Mutating a minibinder against a bacterial pyrophosphokinase

The target was bacterial 2-amino-4-hydroxy-6-hydroxymethyldihydropteridine pyrophosphokinase.

Target sequence: MTITYLSLGSNLGERAANLRAAISALPAANLNVRKVSPFYETEPVDYLDQPWFLNCAVEGETESLPIELLHSLREIETRLGSKKAFRKGPRILDIDILLFGDQSVNTPELQIPHPRMLARKFVLAPLAEIAPQAQHPSWPGNVRELLTRCNDPSTVRLVSEVA

Starting binder sequence: LYPGELNAEEGKELGKLWAEITKDPKYMKQLYKQLRNMYKSGEYEGEERDAVKEAYLAFKEEYEKRMKALQ

All structures and binding effects described here were computed, not measured.

Round 1. L35D/Y44Q changed the binder's helix 2 and the following loop. The starting sequence could not be placed reliably on the target, so the old contacts were unknown. The pair appeared detrimental to predicted binding. The variant's placement was also uncertain, leaving no contacts to explain why.

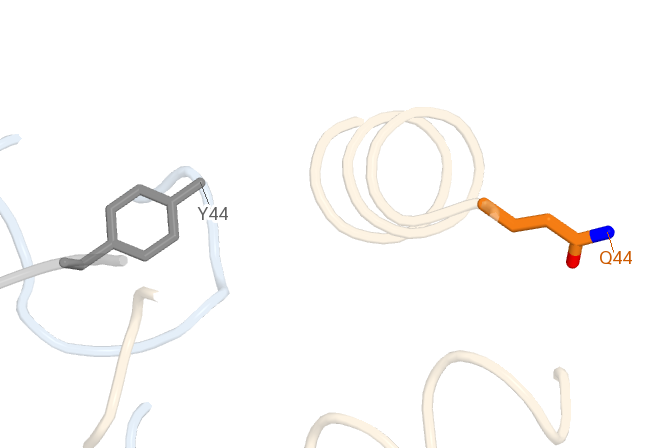
Y44Q, with the old binder overlaid on the new pose, the old side chain gray and the new orange; target residues, otherwise blue, are too distant to appear. Dashes in these pictures mark polar contacts in a single prediction; the description keeps to bonds found in a majority of the models.

Round 2. I21V/V52K altered helices 1 and 3, again at residues with no known partners. Relative to the parent sequence, predicted affinity was lowered. No dependable pose emerged, though a charge replacing a hydrophobic side chain may have disturbed the binder's own packing.

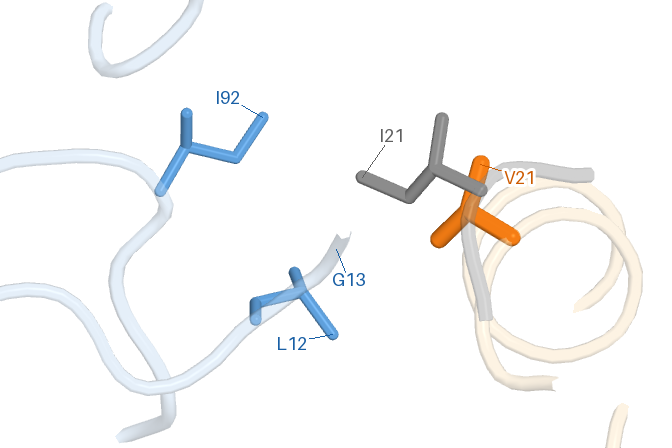
I21V beside target Leu12, Gly13 and Ile92.

Round 3. M38S shortened a helix 2 methionine whose contacts were undetermined. In this variant, the modelled interaction was roughly preserved. Its geometry remained unresolved, and the starting sequence stayed the parent.

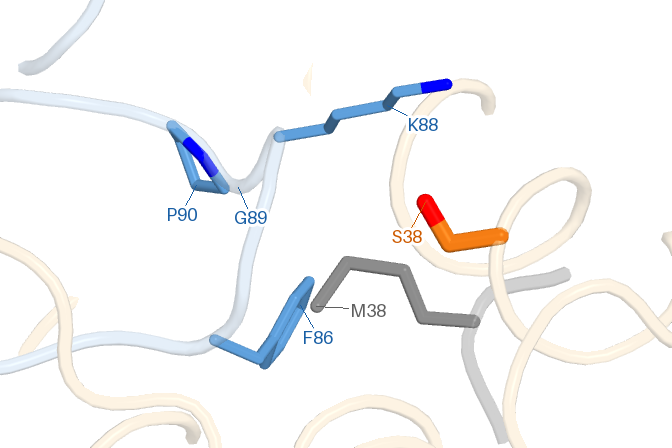
M38S near target Phe86, Lys88, Gly89 and Pro90.

Round 4. Q30N/L35P replaced two helix 2 residues, neither with established contacts. With these mutations, affinity was expected to fall. There was still no trustworthy pose. Proline may have disrupted the helix, although both pairs that removed Leu35 fared worse, so losing the leucine could also have mattered.

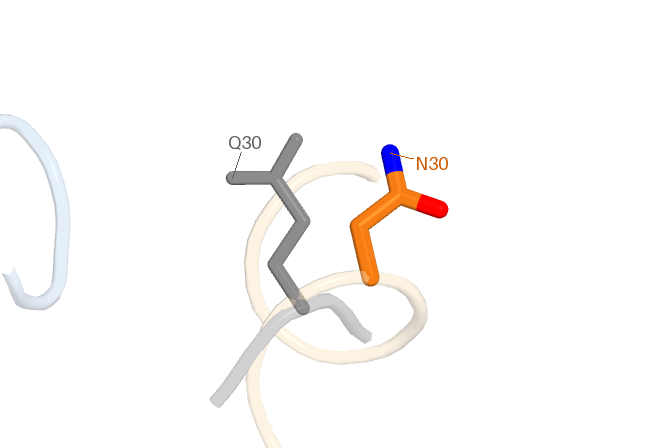
Q30N, with the old binder overlaid on the new pose and no target residue near enough to draw.

Round 5. W18Y/Y27E exchanged aromatic residues in helices 1 and 2, whose partners were likewise unknown. The computed verdict was stabilizing for binding, and the variant became the parent sequence. It had a credible pose: binder Tyr18 rested against target Leu12 and Pro90, while Glu27 grazed target Arg15 and Pro51. The smaller ring may have fitted that nonpolar patch better, and glutamate may have suited the nearby arginine, but neither mutation was tested alone.

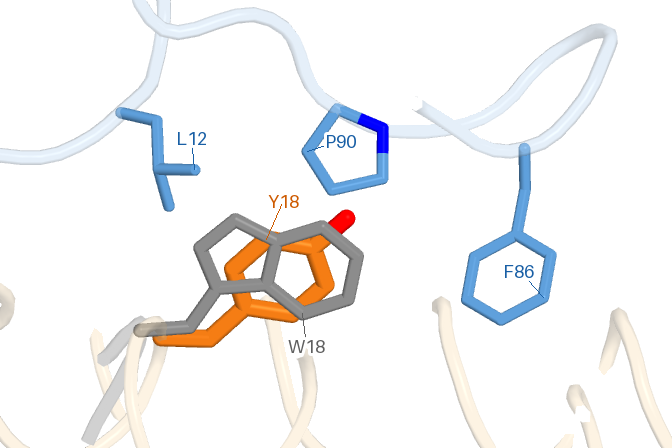
W18Y with target Leu12, Phe86 and Pro90.

Round 6. V52W enlarged a helix 3 valine that lay against target Phe86. It appeared strongly detrimental to predicted binding. The binder lost its defined placement. Since lysine here had also belonged to a poorer variant, the position probably needed a compact hydrophobic side chain.

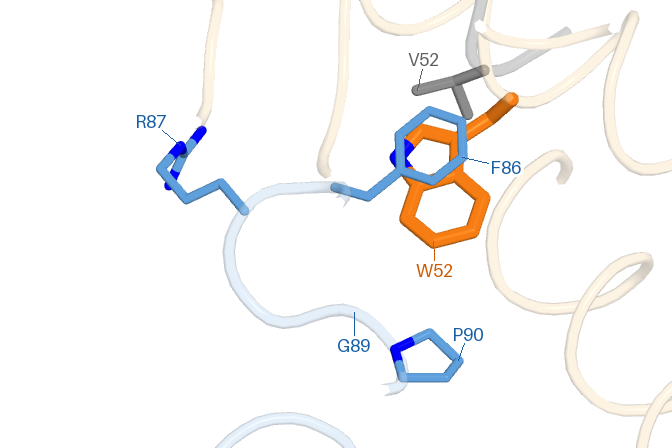
V52W with target Phe86, Arg87, Gly89 and Pro90.

Round 7. L1H/A51Y replaced the binder's terminal Leu1, which brushed target Glu77 and Arg91, and its helix 3 Ala51, which sat against target Phe86. Compared with the parent sequence, predicted affinity was greatly lowered. The pose became uncertain again. Tyrosine may have crowded the target's phenylalanine, but the histidine could also have been responsible.

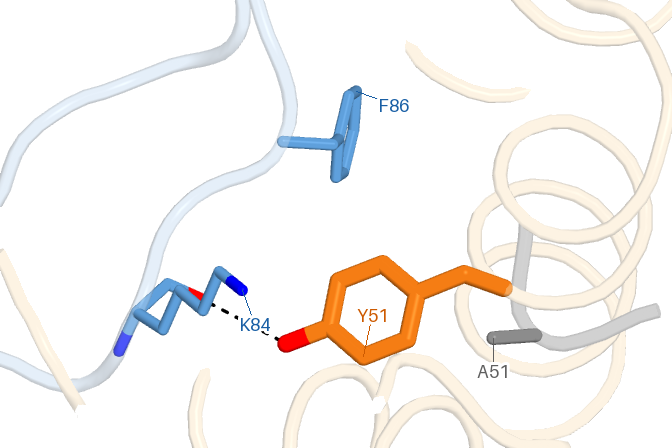
A51Y beside target Lys84 and Phe86.

Round 8. Q34E put a charge in helix 2, where glutamine had contacted target Gln50 and Pro90. In this variant, the modelled interaction was weakened. Binder Glu34 kept only the proline contact, although elsewhere Leu6 met target Ala85 and Tyr44 met target Phe86. Repulsion from nearby target Asp49 was a plausible cause.

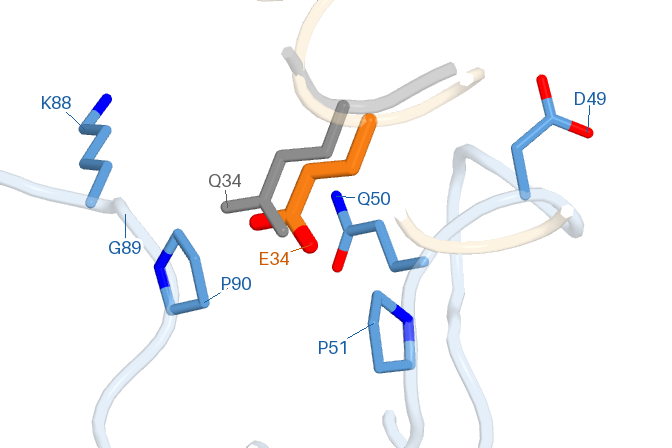
Q34E among target Asp49, Gln50, Pro51 and Pro90.

Round 9. Q34I replaced the same glutamine, between target Gln50 and Pro90, with a branched hydrocarbon. With isoleucine there, affinity was expected to rise sharply, and the mutation was carried forward. Binder Ile34 nestled against target Asp49, Gln50 and Pro51, while binder Leu31 and Lys33 let go of target Pro90 and Asp49, respectively. An uncharged, branched side chain probably fitted this loop without repelling its aspartate.

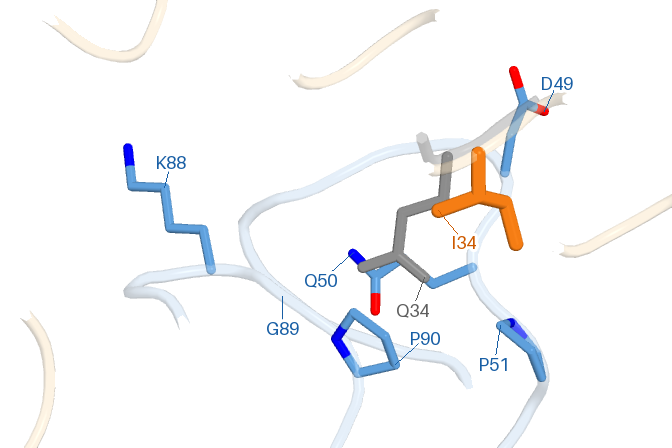
Q34I among target Asp49, Gln50, Pro51 and Pro90.

Round 10. P3S/L31V/E43D changed three separate sites. The binder's loop residue Pro3 had no consistent partner, and Leu31 in helix 2 touched target Leu12. Its loop residue Glu43 formed salt bridges with target Arg87 and Lys88, plus a backbone hydrogen bond to the arginine. The computed verdict was stabilizing for binding, and all three were kept. Binder Ser3 skimmed target Lys84 and Ala85, and Val31 lightly met target Leu12 and Pro51. Binder Asp43 gave up the arginine salt bridge, kept the other two bonds and added a hydrogen bond to target Tyr47, as did binder Ser41. Elsewhere, Glu27 bonded to the backbone of target Gly13, and Ile34 left target Pro51. The shorter acid may have helped organize bonds around the tyrosine, though its contribution was not isolated.

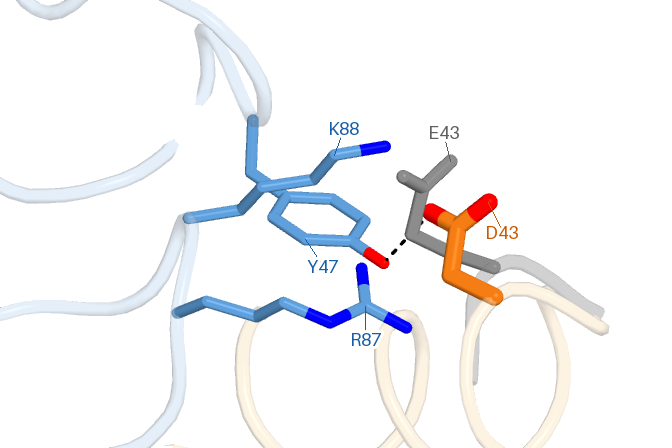
E43D with target Tyr47, Arg87 and Lys88.

Round 11. Y44V removed a loop tyrosine that leaned on target Tyr47, Phe86 and Arg87 and hydrogen-bonded to the arginine's backbone. It appeared highly detrimental to predicted binding. Valine scarcely reached target Tyr47, binder Ser41 lost its hold on that residue, and Met38 left target Gly89. New packing by binder Tyr18, Ile34 and Leu35 did not compensate. The site likely needed tyrosine's reach, broad ring and hydroxyl.

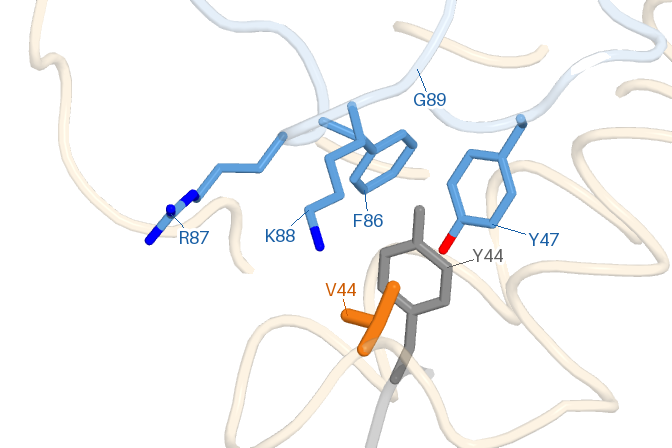
Y44V with target Tyr47, Phe86 and Arg87.

Round 12. L6K/E10R replaced binder Leu6, a loop residue lying along target Lys84, Ala85 and Phe86, and Glu10 in helix 1, which formed a salt bridge with that lysine. Relative to the parent sequence, predicted affinity was much lower. Binder Lys6 found no lasting partner, and Arg10 only grazed target Lys84 and Ala85. Two positive charges near a lysine, at the expense of packing and an ion pair, probably outweighed the contacts gained elsewhere.

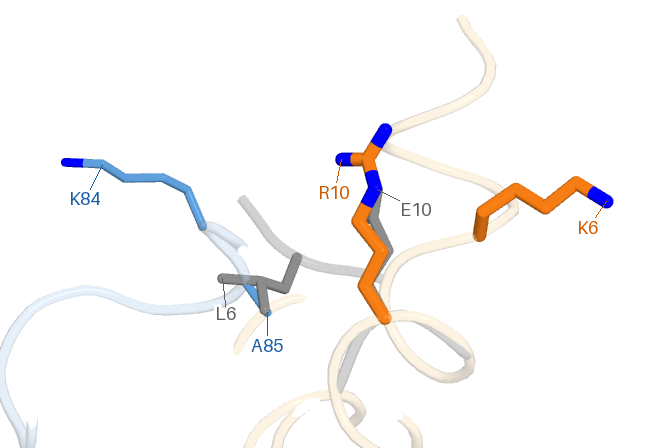
L6K/E10R near target Lys84 and Ala85, with the old binder overlaid on the new pose.

Round 13. M38I/Y44V changed binder Met38, which touched target Tyr47, Phe86 and Gly89 from helix 2, along with the tyrosine that engaged target Tyr47, Phe86 and Arg87. In this variant, the modelled interaction was severely weakened. Isoleucine retained only target Tyr47, valine just brushed target Arg87, and binder Ser41 and Asp43 lost hydrogen bonds. Y44V alone had been very costly, so M38I offered no evident rescue, but its own effect was unclear.

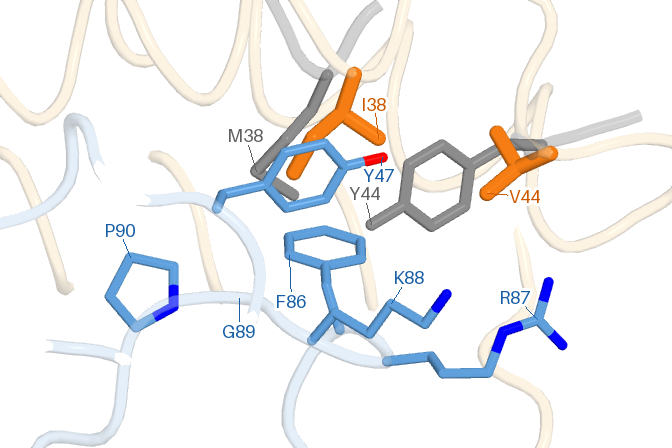
M38I/Y44V with target Tyr47, Phe86, Arg87 and Gly89.

Round 14. Q30M/I34T altered successive turns of helix 2, where Gln30 touched target Pro51 and Ile34 touched target Tyr47, Asp49 and Gln50. With this pair, affinity was expected to rise, and it entered the parent sequence. Binder Met30 covered target Asp49 and Pro51. Binder Thr34 fitted against target Tyr47, Gln50 and Pro90 and hydrogen-bonded to the glutamine's backbone. Binder Tyr18 and Asn37 also gained packing against target Pro90 and Tyr47, respectively. Threonine may have helped by keeping isoleucine's branching while adding a hydroxyl, though methionine could equally have contributed.

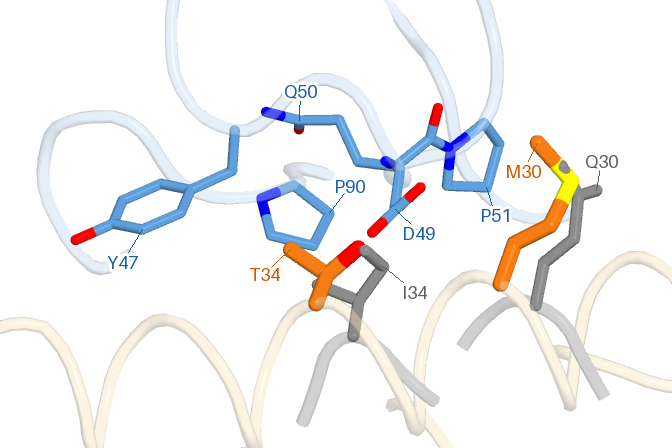
Q30M/I34T with target Tyr47, Asp49, Gln50, Pro51 and Pro90.

Round 15. L1Y/E27D/S41R changed three contact residues. Binder Leu1 by now lay against target Leu70, Leu73, Glu77 and Ile95, with backbone hydrogen bonds to Asp94 and Asp96. In helix 2, Glu27 bonded to the backbone of target Gly13, and Ser41 to target Tyr47. The computed verdict was strongly destabilizing for binding. Binder Tyr1, Asp27 and Arg41 touched target Arg74, Pro51 and Tyr47, respectively, without any of those hydrogen bonds. Tyrosine and arginine may have been too large and aspartate too short, but their effects could not be separated.

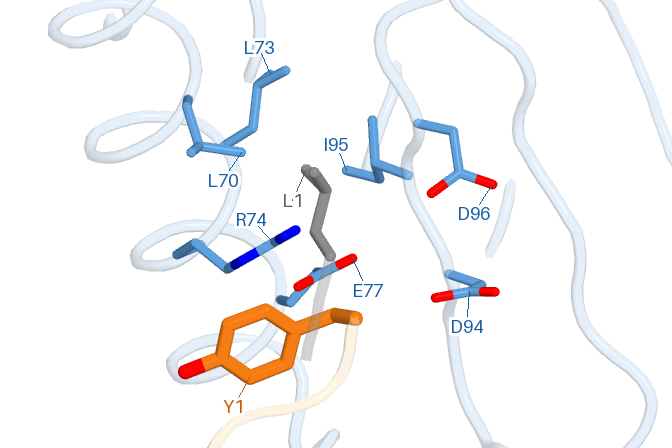
L1Y with target Leu70, Leu73, Arg74, Glu77 and Ile95.

Round 16. N37K replaced a helix 2 asparagine that rested on target Tyr47 and hydrogen-bonded to target Asp49. It appeared inconsequential for predicted binding and was not kept. Lysine preserved the packing but lost the bond, which suggested that the bond mattered little or that attraction to the aspartate made up for it.

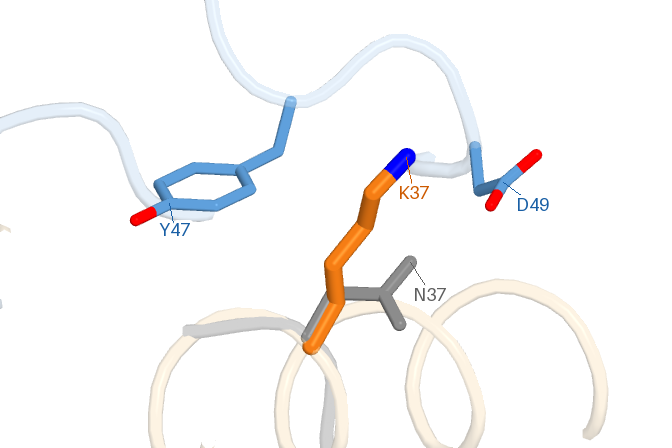
N37K beside target Tyr47 and Asp49.

The best design came from round 14 and carried P3S/W18Y/Y27E/Q30M/L31V/Q34T/E43D. Its interface was modelled with confidence, and its predicted binding was far better than that of the starting sequence.

Final binder sequence: LYSGELNAEEGKELGKLYAEITKDPKEMKMVYKTLRNMYKSGDYEGEERDAVKEAYLAFKEEYEKRMKALQ

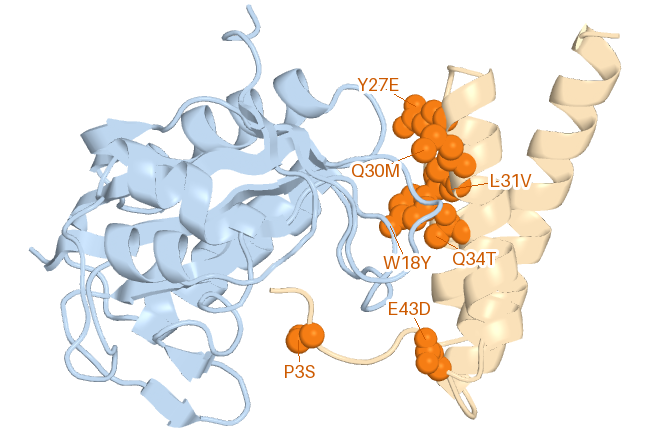
The final complex, with the target pale blue, the binder pale orange and side chains that differ from the start as orange spheres.

Overall, the predictions favored a binder that gripped the target's loops around Tyr47 and Phe86. Target Phe86 was surrounded by the binder's nonpolar Leu6, Leu14 and Met38 and its compact Ala51, Val52 and Ala55. The clearest single-mutation evidence supported tyrosine at binder position 44 and an uncharged, branched residue at 34, either isoleucine or, alongside Met30, threonine. Combined mutations lent less direct support to leucine at position 1, an acid at 10 facing target Lys84, tyrosine at 18 against target Leu12 and Pro90, glutamate at 27, and short hydrogen-bonding residues at 41 and 43 beside target Tyr47. The predictions disfavored an acid at binder position 34, a small replacement at 44 and bulk at 52, and more tentatively bulk at 1 or 51 and positive charges at 6 and 10.